Antibody Fv designs against a Salipiger AsnC/Lrp protein

The target is the transcription regulator AsnC/Lrp ligand binding domain-containing protein from Salipiger.

Target sequence: MTTCVFVQIRCTPGTTYKVAEEIALREIHSELYSTSGEWDLLVKLYIPEGSDVGHYINEQLADVPGIERTLTTLTFKAF

Starting Fv, with VH and VL each numbered sequentially: VH: QVQLVQSGAEVKKPGASVKVSCKAFGYTFFVKTIHWVRQAPGQGLEWVGWIDRKEPATNYAQKFQGRVTMTRDTSISTAYMELSRLRSDDTAVYYCARGVLGPSLIDIWGQGTMVTVSS VL: DIQMTQSPSSVSASVGDRVTIACRASESIRDRLNWYQQRPGKAPQLLIYAADSLRSGVPSRFSGSGSGTDFTLTINSLQPEDFATYYCQQGYTSTSTFGGGTKLEIK

Predicted structure:
Amino acid sequence: MTTCVFVQIRCTPGTTYKVAEEIALREIHSELYSTSGEWDLLVKLYIPEGSDVGHYINEQLADVPGIERTLTTLTFKAF
Amino acid sequence: QVQLVQSGAEVKKPGASVKVSCKAFGYTFFVKTIHWVRQAPGQGLEWVGWIDRKEPATNYAQKFQGRVTMTRDTSISTAYMELSRLRSDDTAVYYCARGVLGPSLIDIWGQGTMVTVSS
Amino acid sequence: DIQMTQSPSSVSASVGDRVTIACRASESIRDRLNWYQQRPGKAPQLLIYAADSLRSGVPSRFSGSGSGTDFTLTINSLQPEDFATYYCQQGYTSTSTFGGGTKLEIK
Repeated sequence: MTTCVFVQIRCTPGTTYKVAEEIALREIHSELYSTSGEWDLLVKLYIPEGSDVGHYINEQLADVPGIERTLTTLTFKAF
Repeated sequence: QVQLVQSGAEVKKPGASVKVSCKAFGYTFFVKTIHWVRQAPGQGLEWVGWIDRKEPATNYAQKFQGRVTMTRDTSISTAYMELSRLRSDDTAVYYCARGVLGPSLIDIWGQGTMVTVSS
Repeated sequence: DIQMTQSPSSVSASVGDRVTIACRASESIRDRLNWYQQRPGKAPQLLIYAADSLRSGVPSRFSGSGSGTDFTLTINSLQPEDFATYYCQQGYTSTSTFGGGTKLEIK
């Protein structure tokens, strides 16, 4: 079973929509939302079997222009 | 690989209807928008409309309002466009295309379906 | 509806040349402008989104610029595979609009 994670993304001001478009074009996410507060985007994604979570997320997002920082939350169980 | 595969060419008489199918592969069909875009021989691209899972479920270019119906069958990952009361100037290649982030950005196109309307 | 005007309608150029294609919107669309390439007999393919962002896998000789109403696509050092028709498309409103296209031909 693949692991579900959530990634919160803070974007450089004015770039949120561009960042969202790039994520969508890369097909990284299962769900993608804009959010209020300290974070600009929330990404729900599944880690492929056999992949390291941290390496996978970094490989998928590291070169997306406009990302200032991320916070990854692992999940253990869906209710 | 992400693909959109369309139904085969159609030849129709004026006044008839045509229904073009677009089957999606390699992604979760349910979560993305499908656009339809046509191209008459030797002409540019003309947007026909889109269908989405959110409300409103469809949006059509004003030129086609009342003549076009777009539907989806999620169980077989297929979108459809039906165009009625065909005229000779509806002769075109009809593309389906996948929208990302709703209707604003199109990333993957089907191979196109030639619809010829002649008497 | 927002009207999209492309110029020129066609251009002849040689391999190695630099070409610039213009697209103008009838009202501001901010950066919501996409560029597509269509090779003869093929479906269009996305090149550039958000005015200036290259889609992954697109060669760096392609670049886009502009905002508001005036946008350009530039191709540096043309290659044989670049001879195609190019379309701009606004993604600002819920109704999509394409420019009339620019055909790039071998001189």

All structures and outcomes here are computed rather than measured, with each effect judged by comparing predicted interfaces.

(1) Changing VL Ser53 to Trp in CDR-L2 is predicted to strengthen binding. Serine only grazes target Lys18, whereas the indole rests against Lys18, Val19 and Pro65, probably burying more nonpolar surface. VL Asp31 also gains packing and a salt bridge with target Lys18, and VH Lys32 a hydrogen bond to the backbone of target Ala24. This design becomes the current lead.

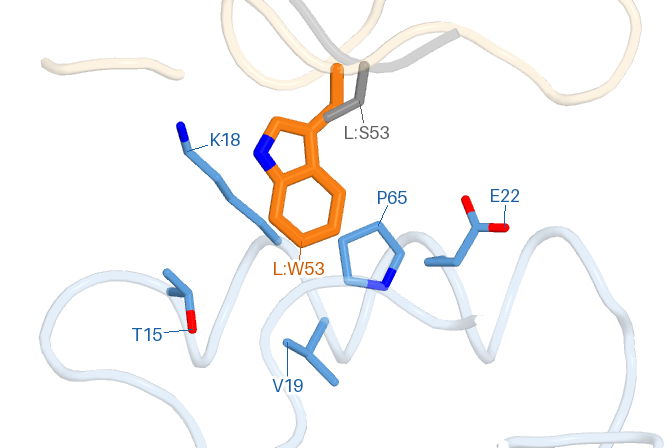
VL Ser53 to Trp, with the old side chain gray, the new one orange, and target Thr15, Lys18, Val19, Glu22 and Pro65 blue. Each close-up shows one of several predicted models, with close polar atoms joined by dashes; the text goes by what most predictions agree on, which may be fewer bonds.

(2) With framework residue VL Tyr49 changed to Phe, the design is predicted to bind more weakly than the current lead. Tyrosine lies against target Glu21, Glu22 and Leu25 and hydrogen-bonds to Glu22. The missing hydroxyl is a plausible cause, although the new complex is too uncertain to confirm this. Tyrosine stays.

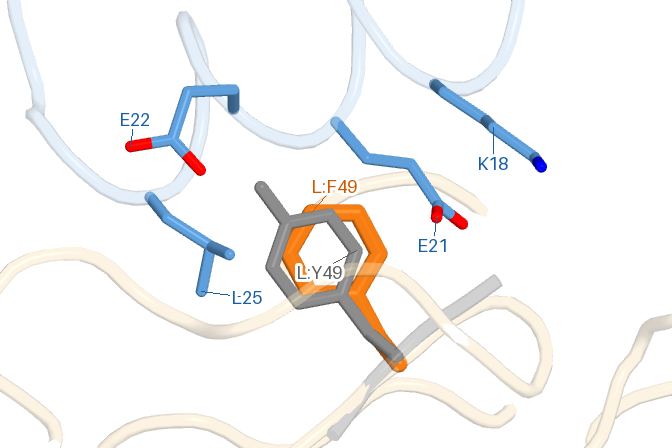
VL Tyr49 to Phe, with target Lys18, Glu21, Glu22 and Leu25.

(3) When VL Ala50 in CDR-L2 is changed to Tyr, predicted affinity falls. The alanine methyl sits against target Lys18, where a phenol ring may lack room, but no reliable pose is available to show it. The current lead keeps alanine.

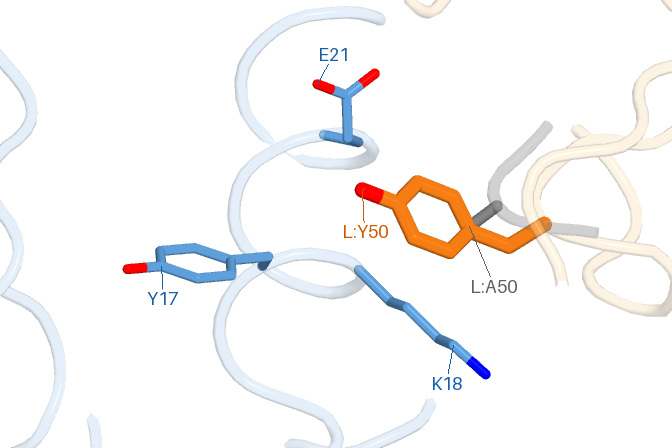
VL Ala50 to Tyr, with target Tyr17, Lys18 and Glu21.

(4) VL Asp31 to Trp, in CDR-L1, is predicted to diminish binding greatly. Aspartate touches target Lys18 and pairs with its positive charge, a pairing the bulky, neutral indole cannot supply. That loss may explain the result, though the variant cannot be placed with confidence. The change is dropped.

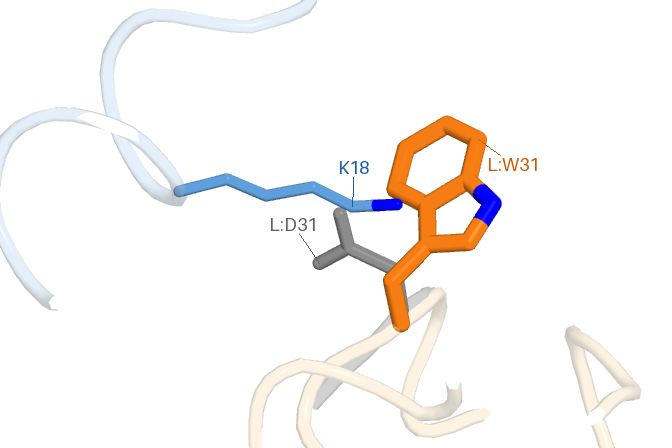
VL Asp31 to Trp beside target Lys18.

(5) For VH Phe29 to Tyr in CDR-H1, the predicted effect is positive. Phenylalanine has no stable contact, while the more polar tyrosine meets target Ser30 on a strand. VH Val2 and VH Phe30 gain packing with target Glu27, and Val2 adds a backbone hydrogen bond to it. Meanwhile VH Lys32 loses its bond to target Ala24, and target Lys18 loses its packing with VL Asp31 and its salt bridge with VL Asp52. The benefit may therefore reflect a wider adjustment of the interface. This is the new current lead.

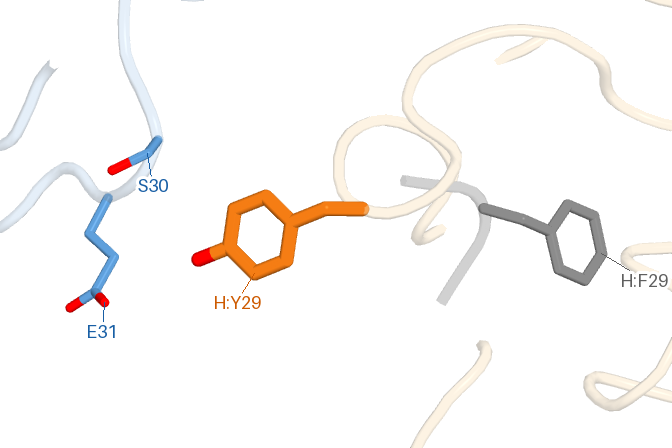
VH Phe29 to Tyr near target Ser30 and Glu31, with the old binder laid onto the new pose.

(6) This design combines VH Leu101 to Val, VL Arg32 to Asn, VL Tyr49 to Arg and VL Leu54 to Ser, and predicted affinity falls sharply. In CDR-H3, leucine covers target Tyr17, Ala20, Glu21 and Ala24, but valine reaches only Glu21. VL Asn32 gives up the contact with target Tyr17 and the salt bridge to Glu21, and VL Ser54 loses a marginal contact with Glu22. VL Arg49 forms salt bridges with both glutamates, apparently without making up for the losses. No single change can be blamed, and none is kept.

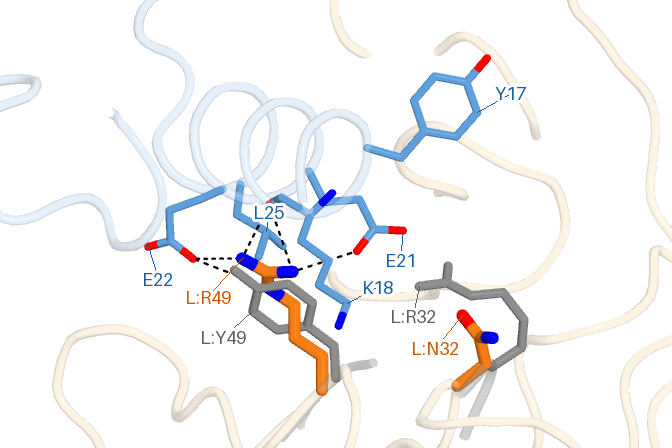
VL Tyr49 to Arg and VL Arg32 to Asn, with target Tyr17, Lys18, Glu21, Glu22 and Leu25.

(7) Together, VH Tyr27 to Asp, VH Phe30 to Ile, VH Val100 to Tyr and VL Tyr49 to Phe are predicted to weaken binding severely. The Fv adopts a different pose. VH residue 30 leaves target Glu27 and His29, VH residue 100 moves from target Ala24 and Leu25 to Arg26, and VL Phe49 lacks the hydrogen bond to target Glu22. VH Asp27 also lies near target Asp63, a potentially repulsive pairing. These effects cannot be separated, and the current lead stands.

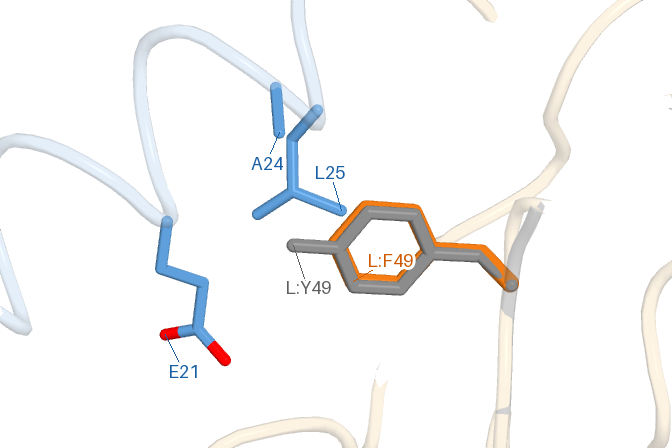
VL Tyr49 to Phe near target Glu21, Ala24 and Leu25, with the old binder laid onto the new pose.

(8) With VH Asp107 changed to Ile in CDR-H3, the Fv is predicted to bind far more weakly. Aspartate lies against target Leu25, which might seem to invite a hydrophobic replacement, so this contact does not explain the loss. No dependable pose emerges, and aspartate is retained.

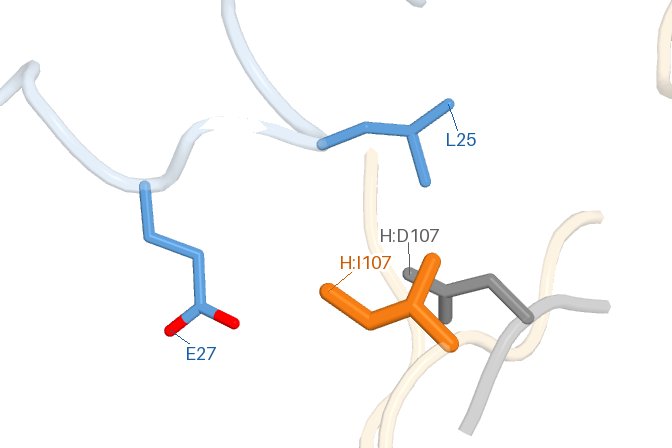
VH Asp107 to Ile, with target Leu25 and Glu27.

(9) VL Ser56 to Arg, in CDR-L2, is predicted to boost binding. Serine scarcely reaches target Glu22 and Arg26, whereas the long arginine lies along Arg26 and forms a salt bridge with target Asp63. These gains appear to outweigh both the nearby like charge and a lost contact between VH Leu101 and target Tyr17. The change joins the current lead.

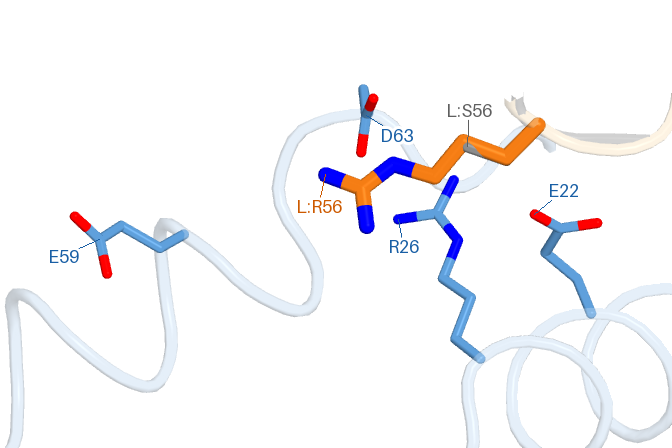
VL Ser56 to Arg, with target Glu22, Arg26, Glu59 and Asp63.

(10) Changing VH Val100 to Pro in CDR-H3 leaves predicted affinity about the same. Valine touches target Ala24 and Leu25, and the similarly compact proline keeps only Ala24. VH Tyr29 gains a contact with target Glu31, perhaps balancing the exchange. The current lead is unchanged.

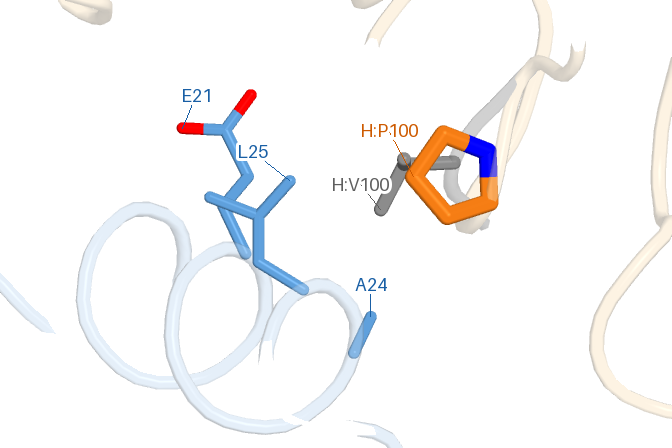
VH Val100 to Pro, with target Glu21, Ala24 and Leu25.

(11) For VH Leu105 to Val, also in CDR-H3, the predicted effect is negative. Leucine spans target Glu21 and Leu25, while valine only brushes Glu21. In this setting the shorter side chain seems to leave the helix less well covered, and the design is set aside.

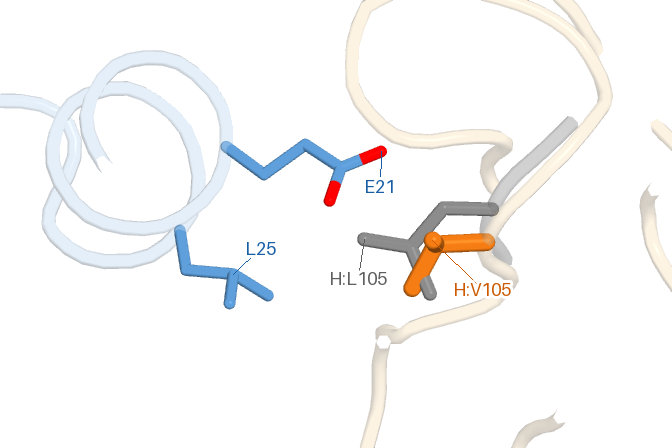
VH Leu105 to Val, with target Glu21 and Leu25.

(12) When VH Phe30 to His, VH Ala57 to Glu, VH Val100 to Pro and VH Leu105 to Val are combined, predicted affinity rises. Histidine preserves ring packing with target Glu27 and His29 and adds a hydrogen bond to the His29 backbone. VH Tyr27 now meets target Ser30 and bonds to its backbone, and VH Tyr29 reaches target His29. VH Pro100 covers target Ala24 and Leu25, VH Val105 touches Glu21, and VH Glu57 has no stable contact. VL Arg32 loses its salt bridge to target Glu21, and VH Val2 its packing with Glu27. Since proline alone is neutral and valine alone unfavorable, the CDR-H1 hydrogen bonds are a plausible source of the gain, but no design isolates them. All four changes enter the current lead.

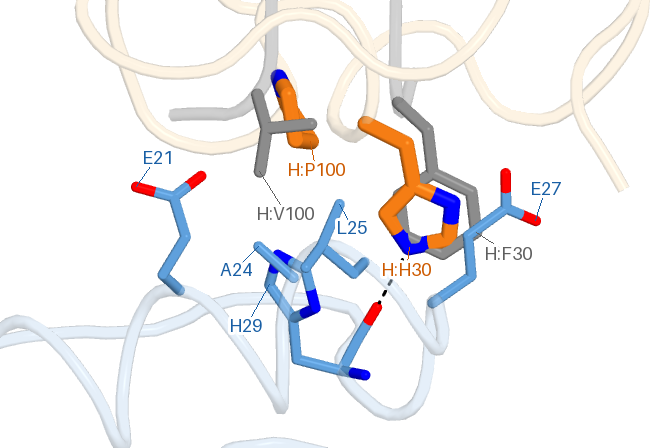
VH Val100 to Pro and VH Phe30 to His, with target Glu21, Ala24, Leu25, Glu27 and His29.

(13) VH Pro100 to Leu is predicted to weaken binding. Leucine keeps target Ala24 and Leu25 and adds Glu21, and some polar contacts form elsewhere. However, VH Tyr27 loses its bond to the target Ser30 backbone, and VH Tyr29 parts from target His29 and Ser30. The larger residue may disturb the seating of CDR-H1, and proline stays.

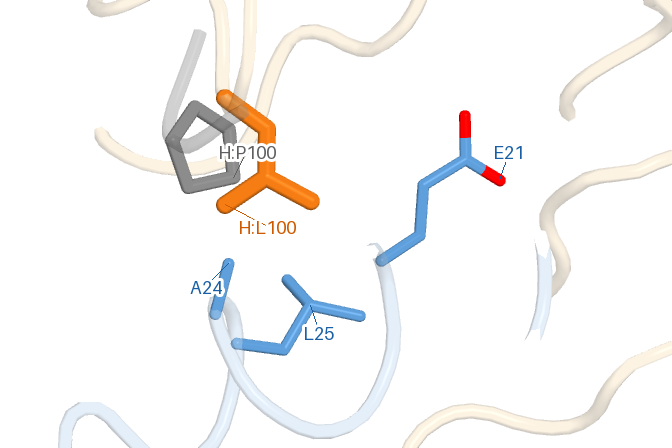
VH Pro100 to Leu, with target Glu21, Ala24 and Leu25.

(14) A design carrying VH Val105 to Leu, VL Trp53 to Ser, VL Arg56 to Ser and VL Ser96 to Thr is predicted to bind more weakly. VL Ser53 offers a hydrogen bond to target Lys18 in place of broad packing over Thr15, Lys18, Val19 and Pro65. VL Ser56 loses target Arg26 and Asp63, VH Leu105 regains Leu25, and VL residue 96 has no stable contact in either form. Undoing two favorable CDR-L2 changes is the likeliest explanation. The current lead remains.

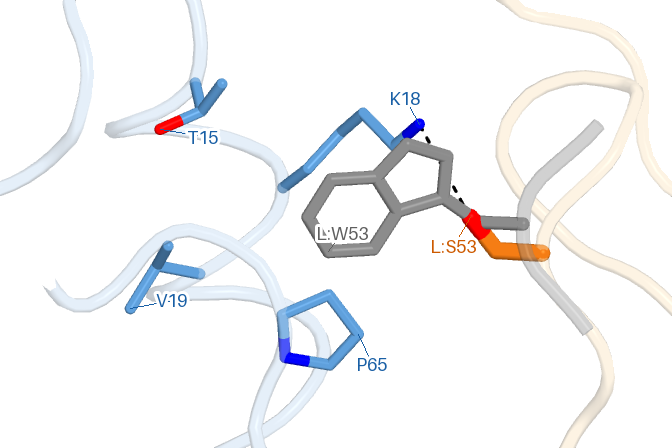
VL Trp53 to Ser, with target Thr15, Lys18, Val19 and Pro65.

(15) VH Tyr29 to Phe, VH Leu101 to Ala, VH Asp107 to Leu and VL Leu54 to Val have a strongly negative predicted effect together. VH Phe29 touches target Glu27 instead of His29, Ser30 and Glu31, and the hydrogen bonds from VH Val2 and VH Tyr27 disappear. VH Ala101 loses the leucine's hold on target Ala20, Glu21 and Ala24. VH Leu107 adds contact with target Glu27, while VL residue 54 stays peripheral. Losses on both helix and strand probably contribute, and the changes are discarded.

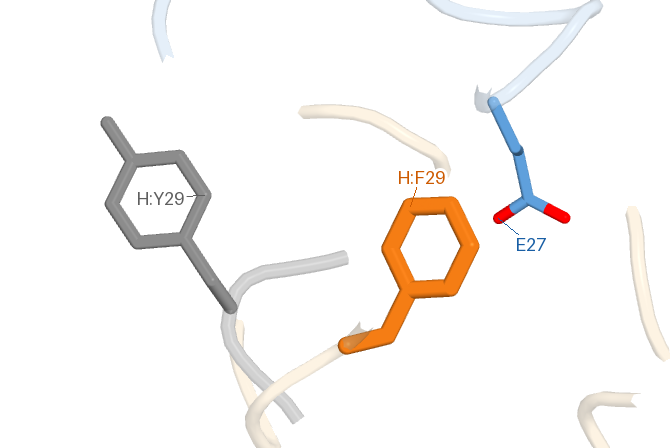
VH Tyr29 to Phe near target Glu27, with the old binder laid onto the new pose.

(16) VH Val105 to Leu alone is predicted to leave binding essentially unchanged. Leucine adds target Leu25 to its Glu21 contact and VL Arg32 recovers its salt bridge, but VH Pro100 loses Leu25. The two CDR-H3 positions may share the task of covering that residue, which could explain why length matters in design 11 but not here. Valine is kept.

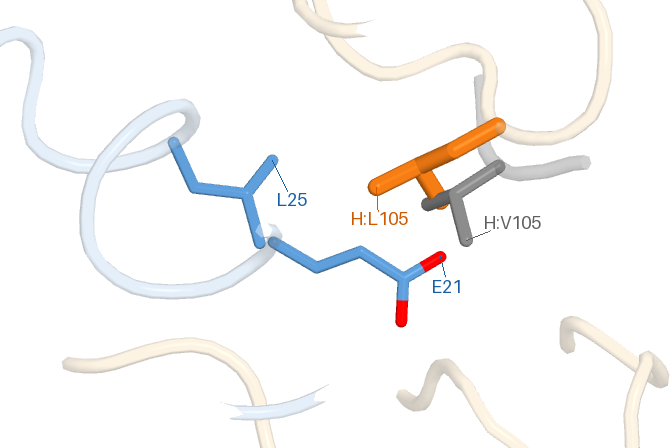
VH Val105 to Leu, with target Glu21 and Leu25.

Design 12 is the best overall and is predicted to bind far more tightly than the starting Fv, with moderate confidence in its modelled interface. It carries VH Tyr29, His30, Glu57, Pro100 and Val105, together with VL Trp53 and Arg56.

Final sequence: VH: QVQLVQSGAEVKKPGASVKVSCKAFGYTYHVKTIHWVRQAPGQGLEWVGWIDRKEPETNYAQKFQGRVTMTRDTSISTAYMELSRLRSDDTAVYYCARGPLGPSVIDIWGQGTMVTVSS VL: DIQMTQSPSSVSASVGDRVTIACRASESIRDRLNWYQQRPGKAPQLLIYAADWLRRGVPSRFSGSGSGTDFTLTINSLQPEDFATYYCQQGYTSTSTFGGGTKLEIK

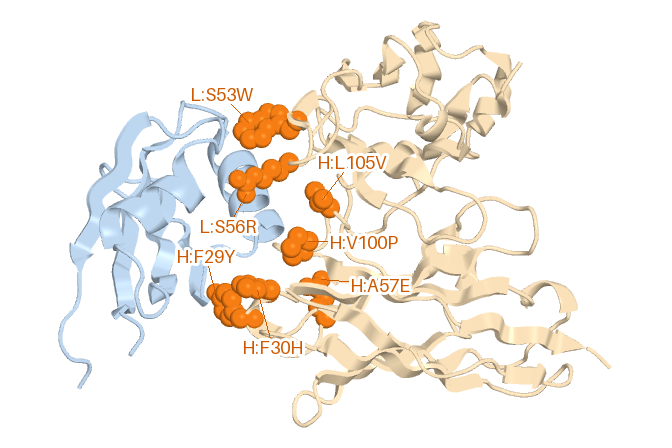
The final complex, with the target pale blue, the binder pale orange and side chains that differ from the start as orange spheres.

The predictions favor a binder that covers the target helix from Lys18 to Arg26 and extends onto the neighboring loops and strand. On VL, this means a broad aromatic at 53, an arginine at 56 that reaches target Asp63, and a tyrosine at 49 that bonds to target Glu22. Beside target Lys18, they favor a small residue at VL 50 and an acidic one at VL 31.

On VH, the predictions favor polar rings at 27, 29 and 30 against target Glu27 to Glu31, with VH Arg98, never varied, pairing with Glu27. They also favor compact valine or proline at VH 100, aspartate at VH 107 and, on the evidence of combined changes only, leucine at VH 101. VH 105 accepts leucine, or valine in a suitable context. The changes to avoid are large aromatics at VL 31 or 50, loss of the VL Tyr49 hydroxyl, extra bulk at VH 100 and a hydrophobic replacement for VH Asp107.